Nanobody designs against a DUF5753 domain-containing protein

Target, a DUF5753 domain-containing protein (possibly one domain of it): MRMGVDVVLMQVTQRGTSPKKRRLTTVEFVQDEADLFSGLCVNSSLPMLNRVDPYRTQILTPADMPQFISEVEATCDLVKGQRERDILRKIHELAERCAEAASLELHLQGD

Starting nanobody, numbered sequentially along its chain: QVQLQESGGGLVQPGGSLRLSCAASGTAVSKHGMGWYRQAPGKERELVASIYYGNFKIYAESVEGRFTISRDNVKNTLYLQMNSLKPEDTAMYYCRDTLSNSWGQGTQVTVSS

Predicted structure:
């Protein structure tokens, strides 16, 4: 059974220049119900999505968003089910918000 | 509510050109994936060209080098420039907004001598 990959929009607050002083606050998240997103990633021929590991957390920055967003959109064209389309639309919305603010990150959280 | 309205189809001779337009409302053509699809009689609807975030474009192999997808953010309009048209391009052409899965009503392109 594949494990889900939740998509979490994080606010990053850094106190000083030390990585240990990074604070992360969850702004919003999309839960990967029924492993829909992780399944799309595992089966994807697109490089960023196919690289997603359902057993690890992958952190994407605003600089990653142009490619990530384009891959999510292209995947929307490939999927046949409404449930897959719905979760991709929600992920797309979080990715757009991440692209618009330097203080945000998108965390792809495996189990 | 997303509304899409195609225009610019018609009858054209082989080797000719047409430009299709898709006027959009209820969505911004600049911010979302959009595309052109076509359906010939008795065939399934197929992707012709799509444009995604950052102007990343995909073309069907059969039209690459002949067709160009583009958009005008001010007019909120998606375009398909079709050059070197062939009889095999004859179809009803549809505009689509990927995320909302909204479709236009279509515009007919007929390539015949």
């Amino acid at each position: 059974m594949r494990m889900g990959v939740d998509v979490v929009l994080m606010q990053v607050t850094q106190r000083g220049t030390s990585p240990k002083k990074r604070r992360l606050t969850t702004v919003e998240f999309v839960q990967d119900e029924a492993d829909l997103f992780s399944g799309l990633c595992v089966n994807s021929s697109l490089p960023m999505l196919n690289r997603v590991d359902p057993y690890r957390t992958q952190i994407l920055t605003p600089a990653d968003m142009p490619q990530f967003i384009s891959e999510v959109e292209a995947t929307c064209d490939l999927v046949k089910g409404q449930r897959e389309r719905d979760i991709l639309r929600k992920i797309h919305e979080l990715a757009e918000r991440c692209a618009e603010a330097a203080s945000l990150e998108l965390h792809l959280q495996g189990d | 509510q997303v509304q899409l309205q195609e225009s610019g189809g018609g009858l054209v001779q082989p080797g000719g050109s047409l430009r299709l337009s898709c006027a959009a409302s209820g969505t911004a053509v600049s911010k979302h994936g959009m595309g052109w699809y076509r359906q010939a009689p008795g065939k399934e609807r197929e992707l012709v060209a799509s444009i995604y975030y950052g102007n990343f474009k995909i073309y069907a192999e059969s039209v690459e080098g002949r067709f160009t997808i583009s958009r005008d953010n001010v007019k909120n309009t998606l375009y398909l420039q079709m050059n070197s048209l062939k009889p095999e391009d004859t179809a009803m052409y549809y505009c689509r907004d990927t995320l909302s899965n909204s479709w236009g009503q279509g515009t007919q392109v007929t390539v015949s001598s």

All structures and binding outcomes here were computed predictions, and none was measured experimentally.

1. G33P, in the nanobody's CDR1, underperformed the starting design in silico by a wide margin. The backbone of G33 had hydrogen-bonded to target E73, and with proline the nanobody could no longer be placed reliably. Proline adds bulk, restricts the backbone and lacks an amide hydrogen, any of which could have spoiled this close approach.

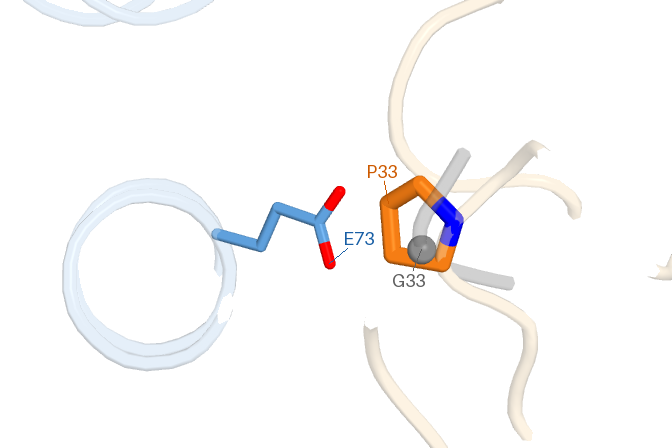
G33P beside target E73, with the old side chain gray, the new one orange and target residues blue, as in all close-ups. These views use one predicted model apiece and draw its polar contacts as dashes; some don't hold up in repeat predictions, and the text doesn't count them.

2. Y52G+Y53G+T98V was expected to be a much weaker binder than the starting design. In CDR2, Y52 had lain against target S70, E73, A74 and D77, and Y53 against target P66, I69 and S70. Both Y52 and CDR3 residue T98 had hydrogen-bonded to D77. No dependable binding mode remained. Losing the rings and hydroxyls was a plausible cause, but the substitutions could not be judged separately.

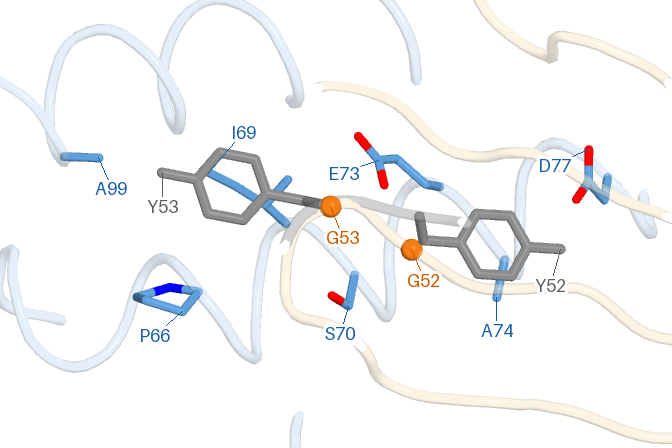
Y52G and Y53G with target P66, I69, S70, E73, A74 and D77.

3. With L99M, in CDR3, the modelled interface improved over that of the starting design. Leucine had packed only against target H92, whereas methionine also reached E73, C76 and R89. Its longer, flexible, largely nonpolar chain probably fitted better between these helical residues. L99M was carried forward.

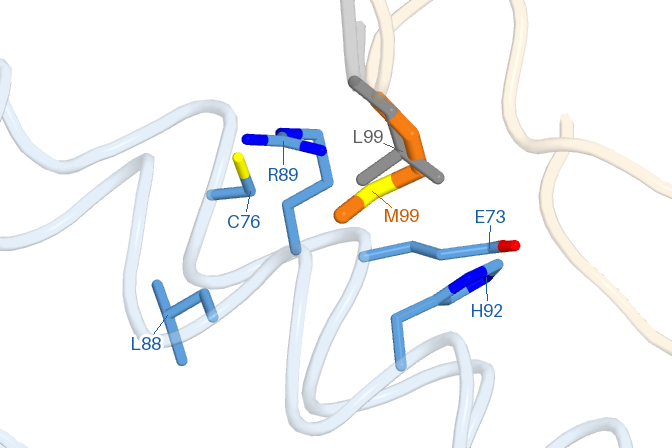
L99M among target E73, C76, L88, R89 and H92.

4. T98K, in CDR3, greatly underperformed the best design so far in silico. Threonine had rested against target C76 and D77 and hydrogen-bonded to D77, while the lysine variant had no trustworthy placement. A positive charge might seem suited to an aspartate, but there was probably too little room for so long a side chain.

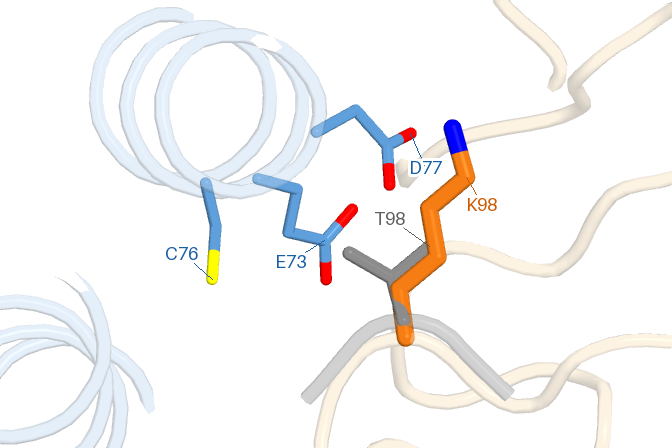
T98K laid onto the earlier design's pose, with target E73, C76 and D77.

5. T98N was expected to bind far more weakly than the best design so far. The prediction did not settle on a complex, although asparagine could in principle have replaced threonine's hydrogen bond to target D77. Polarity alone was apparently insufficient, and threonine's compact shape against target C76 and D77 may have mattered too.

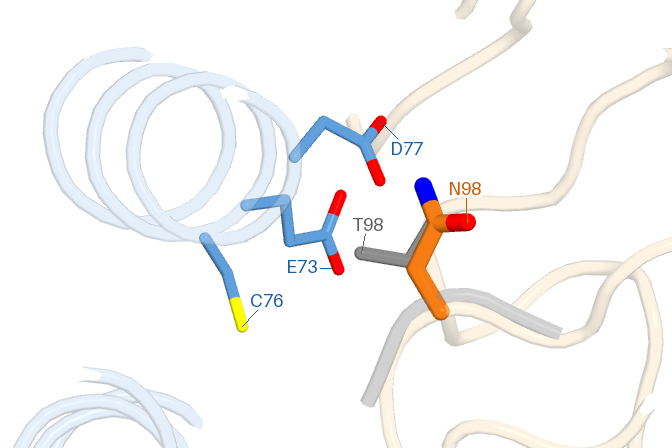
T98N superimposed on the earlier design's pose, near target E73, C76 and D77.

6. M99Q made the modelled interface deteriorate sharply relative to the best design so far. Methionine's packing against target E73, C76, R89 and H92 gave way to an uncertain placement of the nanobody. Glutamine has a similar reach, which suggested that its polar amide was a poor replacement for the thioether here.

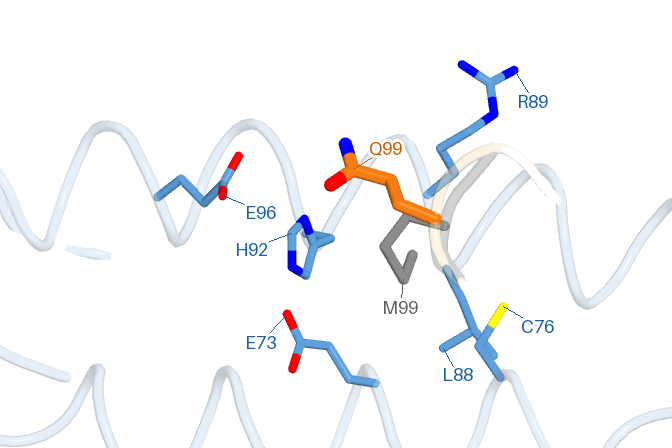
M99Q laid onto the earlier design's pose, among target E73, C76, L88, R89, H92 and E96.

7. K57I, in CDR2, performed about level with the best design so far in silico. Neither lysine nor isoleucine made lasting contact with the target, which probably explained why exchanging a charge for a hydrophobic group mattered so little. K57 was retained.

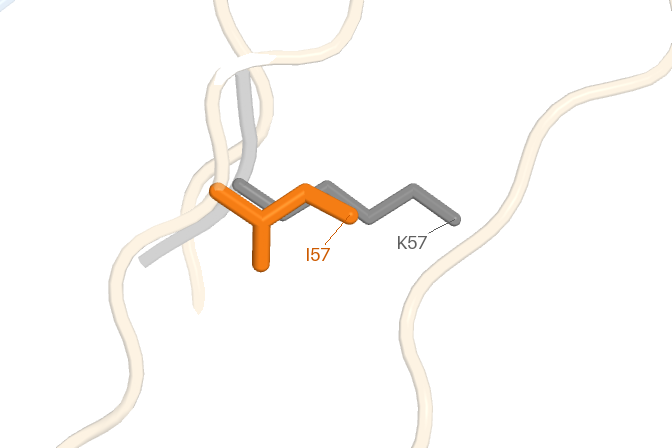
K57I, with no target residue near enough to be drawn.

8. G33E gave what was expected to be a much weaker binder than the best design so far. Glycine's backbone had bonded to target E73, but the glutamate variant found no reliable position. As with proline, added bulk probably obstructed the approach, and repulsion from E73 may have compounded it.

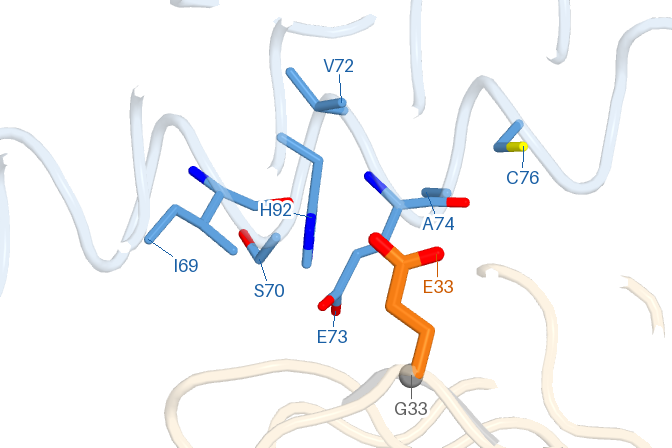
G33E overlaid on the earlier design's pose, with target I69, S70, V72, E73, A74, C76 and H92.

9. After Y53L, in CDR2, the modelled interface deteriorated greatly compared with the best design so far. Tyrosine had packed against target P66 and I69, with a backbone hydrogen bond to E73. With leucine the nanobody shifted, and the residue made only a backbone hydrogen bond to target S70. A branched aliphatic group apparently could not cover this nonpolar patch as a flat ring had.

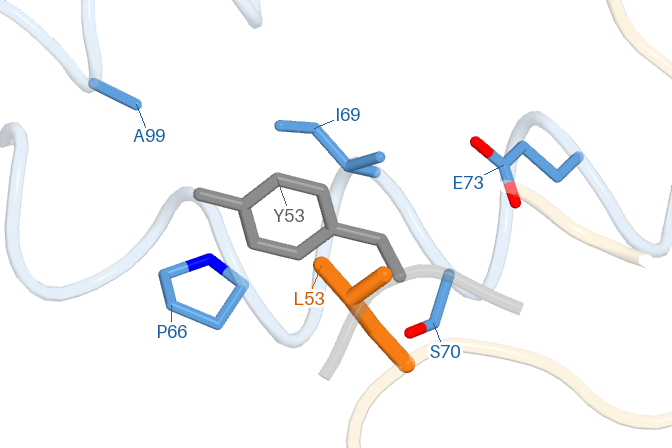
Y53L with target P66, I69, S70, E73 and A99.

10. Y52S+Y53T+F56S, all in CDR2, heavily underperformed the best design so far in silico. The tyrosines had covered the target helix from P66 to D77, and F56 had leaned on target S70. With small polar residues, no convincing complex emerged. Hydroxyl groups seemingly could not make up for the lost aromatic surface, although the share of each position was unresolved.

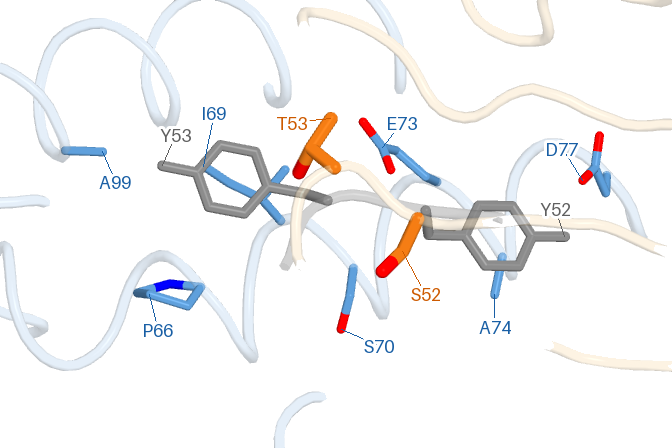
Y52S and Y53T laid onto the earlier design's pose, along target P66, I69, S70, E73, A74 and D77.

11. G54A+N55G+I58L, all in CDR2, outperformed the best design so far in silico. None of the original residues had held a steady contact with the target. A54 now packed against target P66 and made a backbone hydrogen bond to S70, L58 grazed target A74, and G55 remained unengaged. The alanine contacts may have helped, and glycine may have eased the loop's turn, but no substitution was isolated. All three were carried forward.

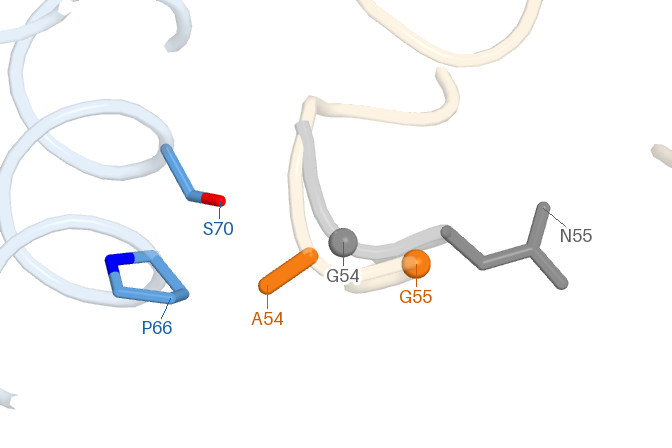
G54A and N55G near target P66 and S70.

12. Y53F left the modelled interface essentially unchanged from the best design so far. Phenylalanine kept the packing against target P66 and I69 and the backbone hydrogen bond to E73. Together with the leucine result, this suggested that the aromatic ring mattered and its hydroxyl was dispensable. Y53 was retained.

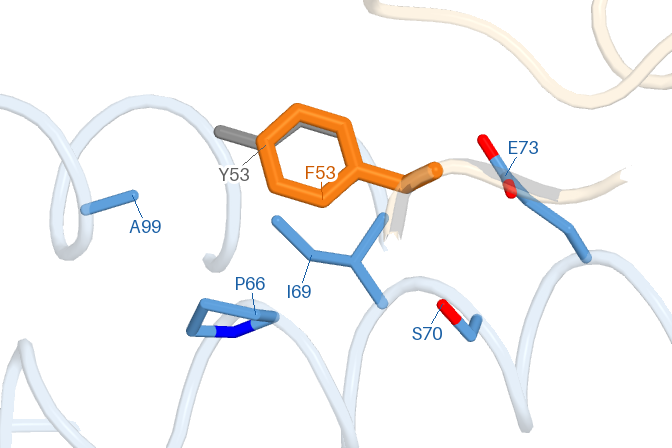
Y53F beside target P66, I69, S70, E73 and A99.

13. Y52W was expected to be a far weaker binder than the best design so far. Tyrosine had fitted against target S70, E73, A74 and D77 and hydrogen-bonded to D77, whereas the tryptophan variant could not be positioned with confidence. Aromatic character alone seemed insufficient here. The larger indole may have crowded the helix, and it lacked tyrosine's hydroxyl.

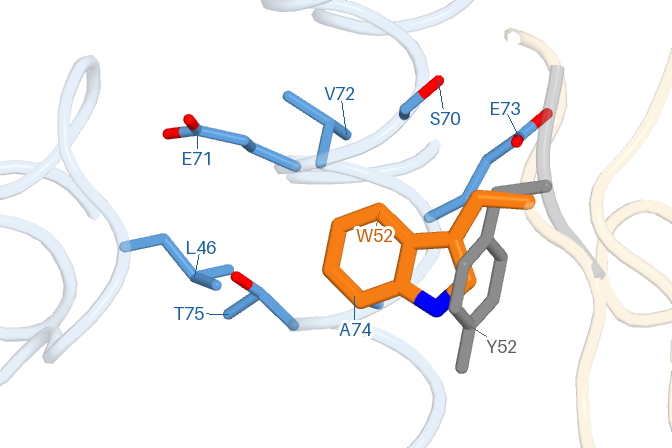
W52 of Y52W laid onto the earlier design's pose, with target L46 and S70 through T75.

14. N101D, in CDR3, was expected to be a stronger binder than the best design so far. Asparagine had made no persistent target contact, and aspartate only brushed target R89. Attraction to that arginine may have contributed, but so marginal a contact did not fully explain the gain. N101D was carried forward.

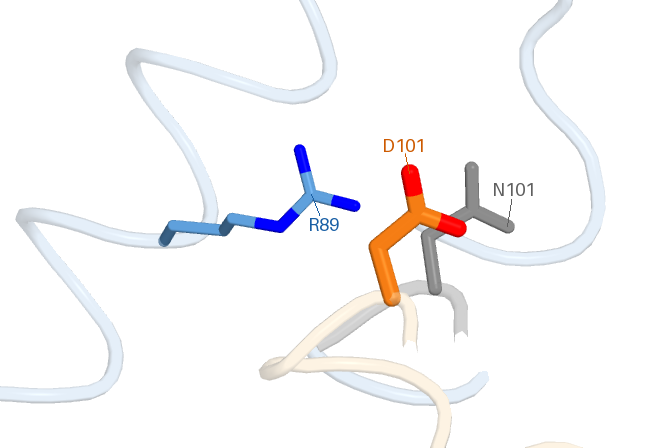
N101D with target R89.

15. M99L, which restored the starting residue, underperformed the best design so far in silico by a large margin. Leucine kept the backbone hydrogen bond to target R89 and the packing against H92, but lost methionine's packing against E73, C76 and R89. This supported the inference from design 3 that the site rewarded reach as well as nonpolar character.

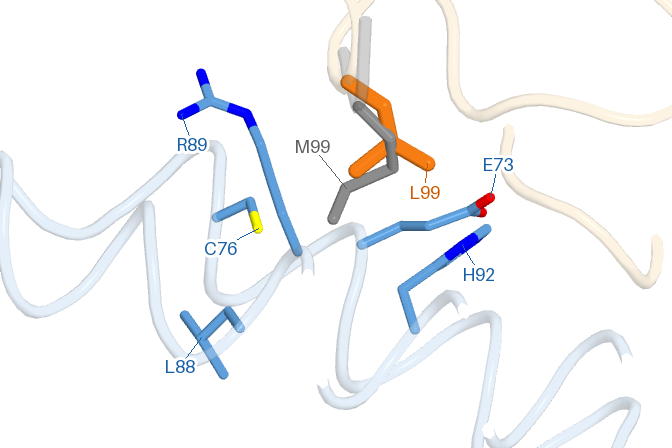
M99L among target E73, C76, L88, R89 and H92.

16. With G33N, the modelled interface deteriorated severely from that of the best design so far. Where glycine had made its backbone hydrogen bond to target E73, asparagine left the complex poorly defined. Since a neutral side chain fared like proline and glutamate, lack of space or a need for glycine's backbone freedom was a likelier explanation than charge.

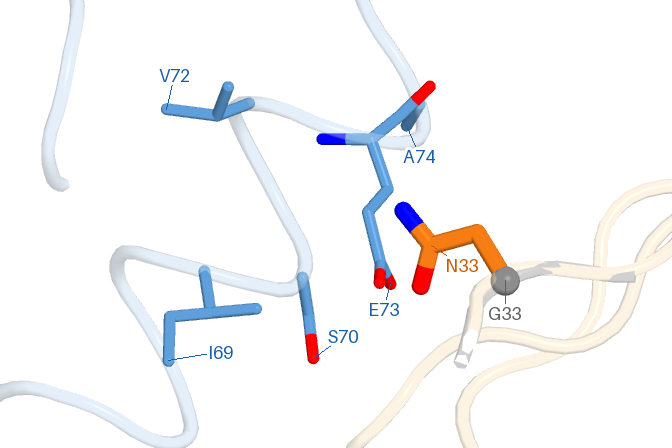
G33N superimposed on the earlier design's pose, near target I69, S70, V72, E73 and A74.

17. L58T, in CDR2, roughly matched the best design so far in silico. Leucine's faint touch on target A74 disappeared. Elsewhere, nanobody L47 gained packing against target D77 while nanobody T98 lost it, changes that may have offset each other. Position 58 appeared peripheral, and L58 was retained.

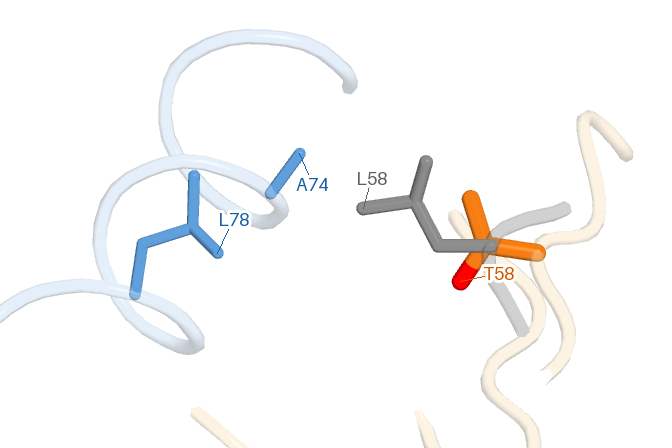
L58T with target A74 and L78.

18. M99E was expected to be a much weaker binder than the best design so far. Methionine's packing against target E73, C76, R89 and H92 was lost, along with the backbone hydrogen bond to R89, and the new carboxylate lay near target E96. Nanobody T98 also stopped packing against target C76 and D77. Charge repulsion and lost nonpolar contact probably disturbed this stretch of CDR3 together.

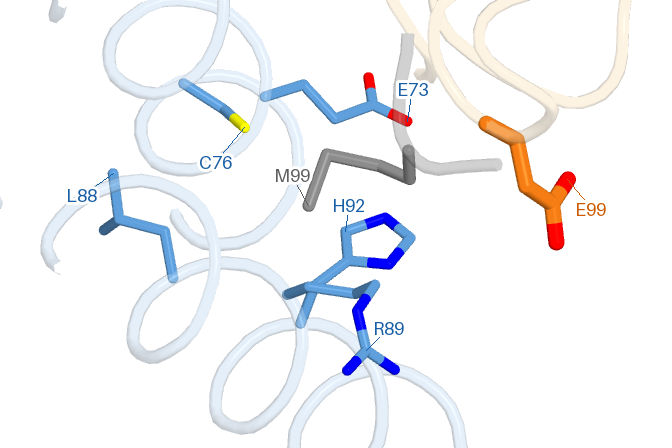
M99E among target E73, C76, L88, R89 and H92.

The best design overall was design 14, carrying G54A+N55G+I58L+L99M+N101D. It far outperformed the starting nanobody in silico, and its interface was predicted with confidence.

Final sequence: QVQLQESGGGLVQPGGSLRLSCAASGTAVSKHGMGWYRQAPGKERELVASIYYAGFKLYAESVEGRFTISRDNVKNTLYLQMNSLKPEDTAMYYCRDTMSDSWGQGTQVTVSS

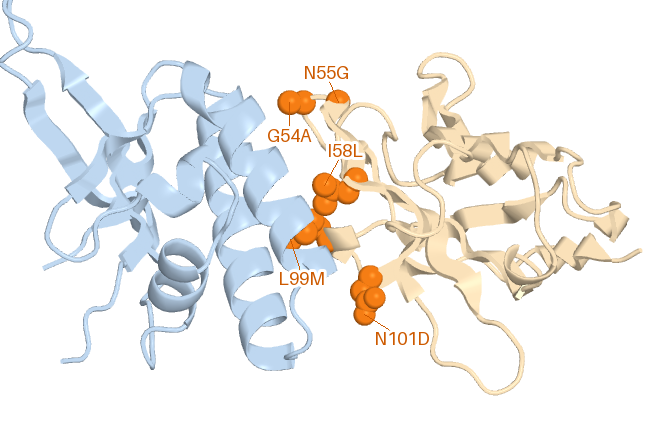
The whole final complex, with the target pale blue, the nanobody pale orange and the side chains that differ from the start as orange spheres.

The predictions favored a binder built around target E73 and D77 and the helical surface beside them. E73 took backbone hydrogen bonds from nanobody G33 and Y53. D77 took hydrogen bonds from nanobody Y37, S50, Y52 and T98 and formed a salt bridge with nanobody R96, although that arginine also lay near the like charges of target R85 and R89. Nanobody H32 bonded to target E96, and nanobody F56 packed against target S70 and A74. H32, Y37, S50 and R96 were never varied, and F56 never alone, so their preferences remained open.

Among the residues tried in the nanobody, the predictions favored glycine at 33, tyrosine at 52, an aromatic ring at 53 over target P66 and I69, and compact threonine at 98. At 99 they favored methionine, long and nonpolar, reaching between target E73, C76, R89 and H92. They also favored A54, G55 and L58 as a group, and aspartate at 101 near target R89, while positions 57 and 58 each tolerated a change in chemistry. They disfavored adding a side chain at 33, stripping the CDR2 rings, tryptophan at 52, leucine at 53, lysine or asparagine at 98, and a shorter branched, polar or acidic residue at 99.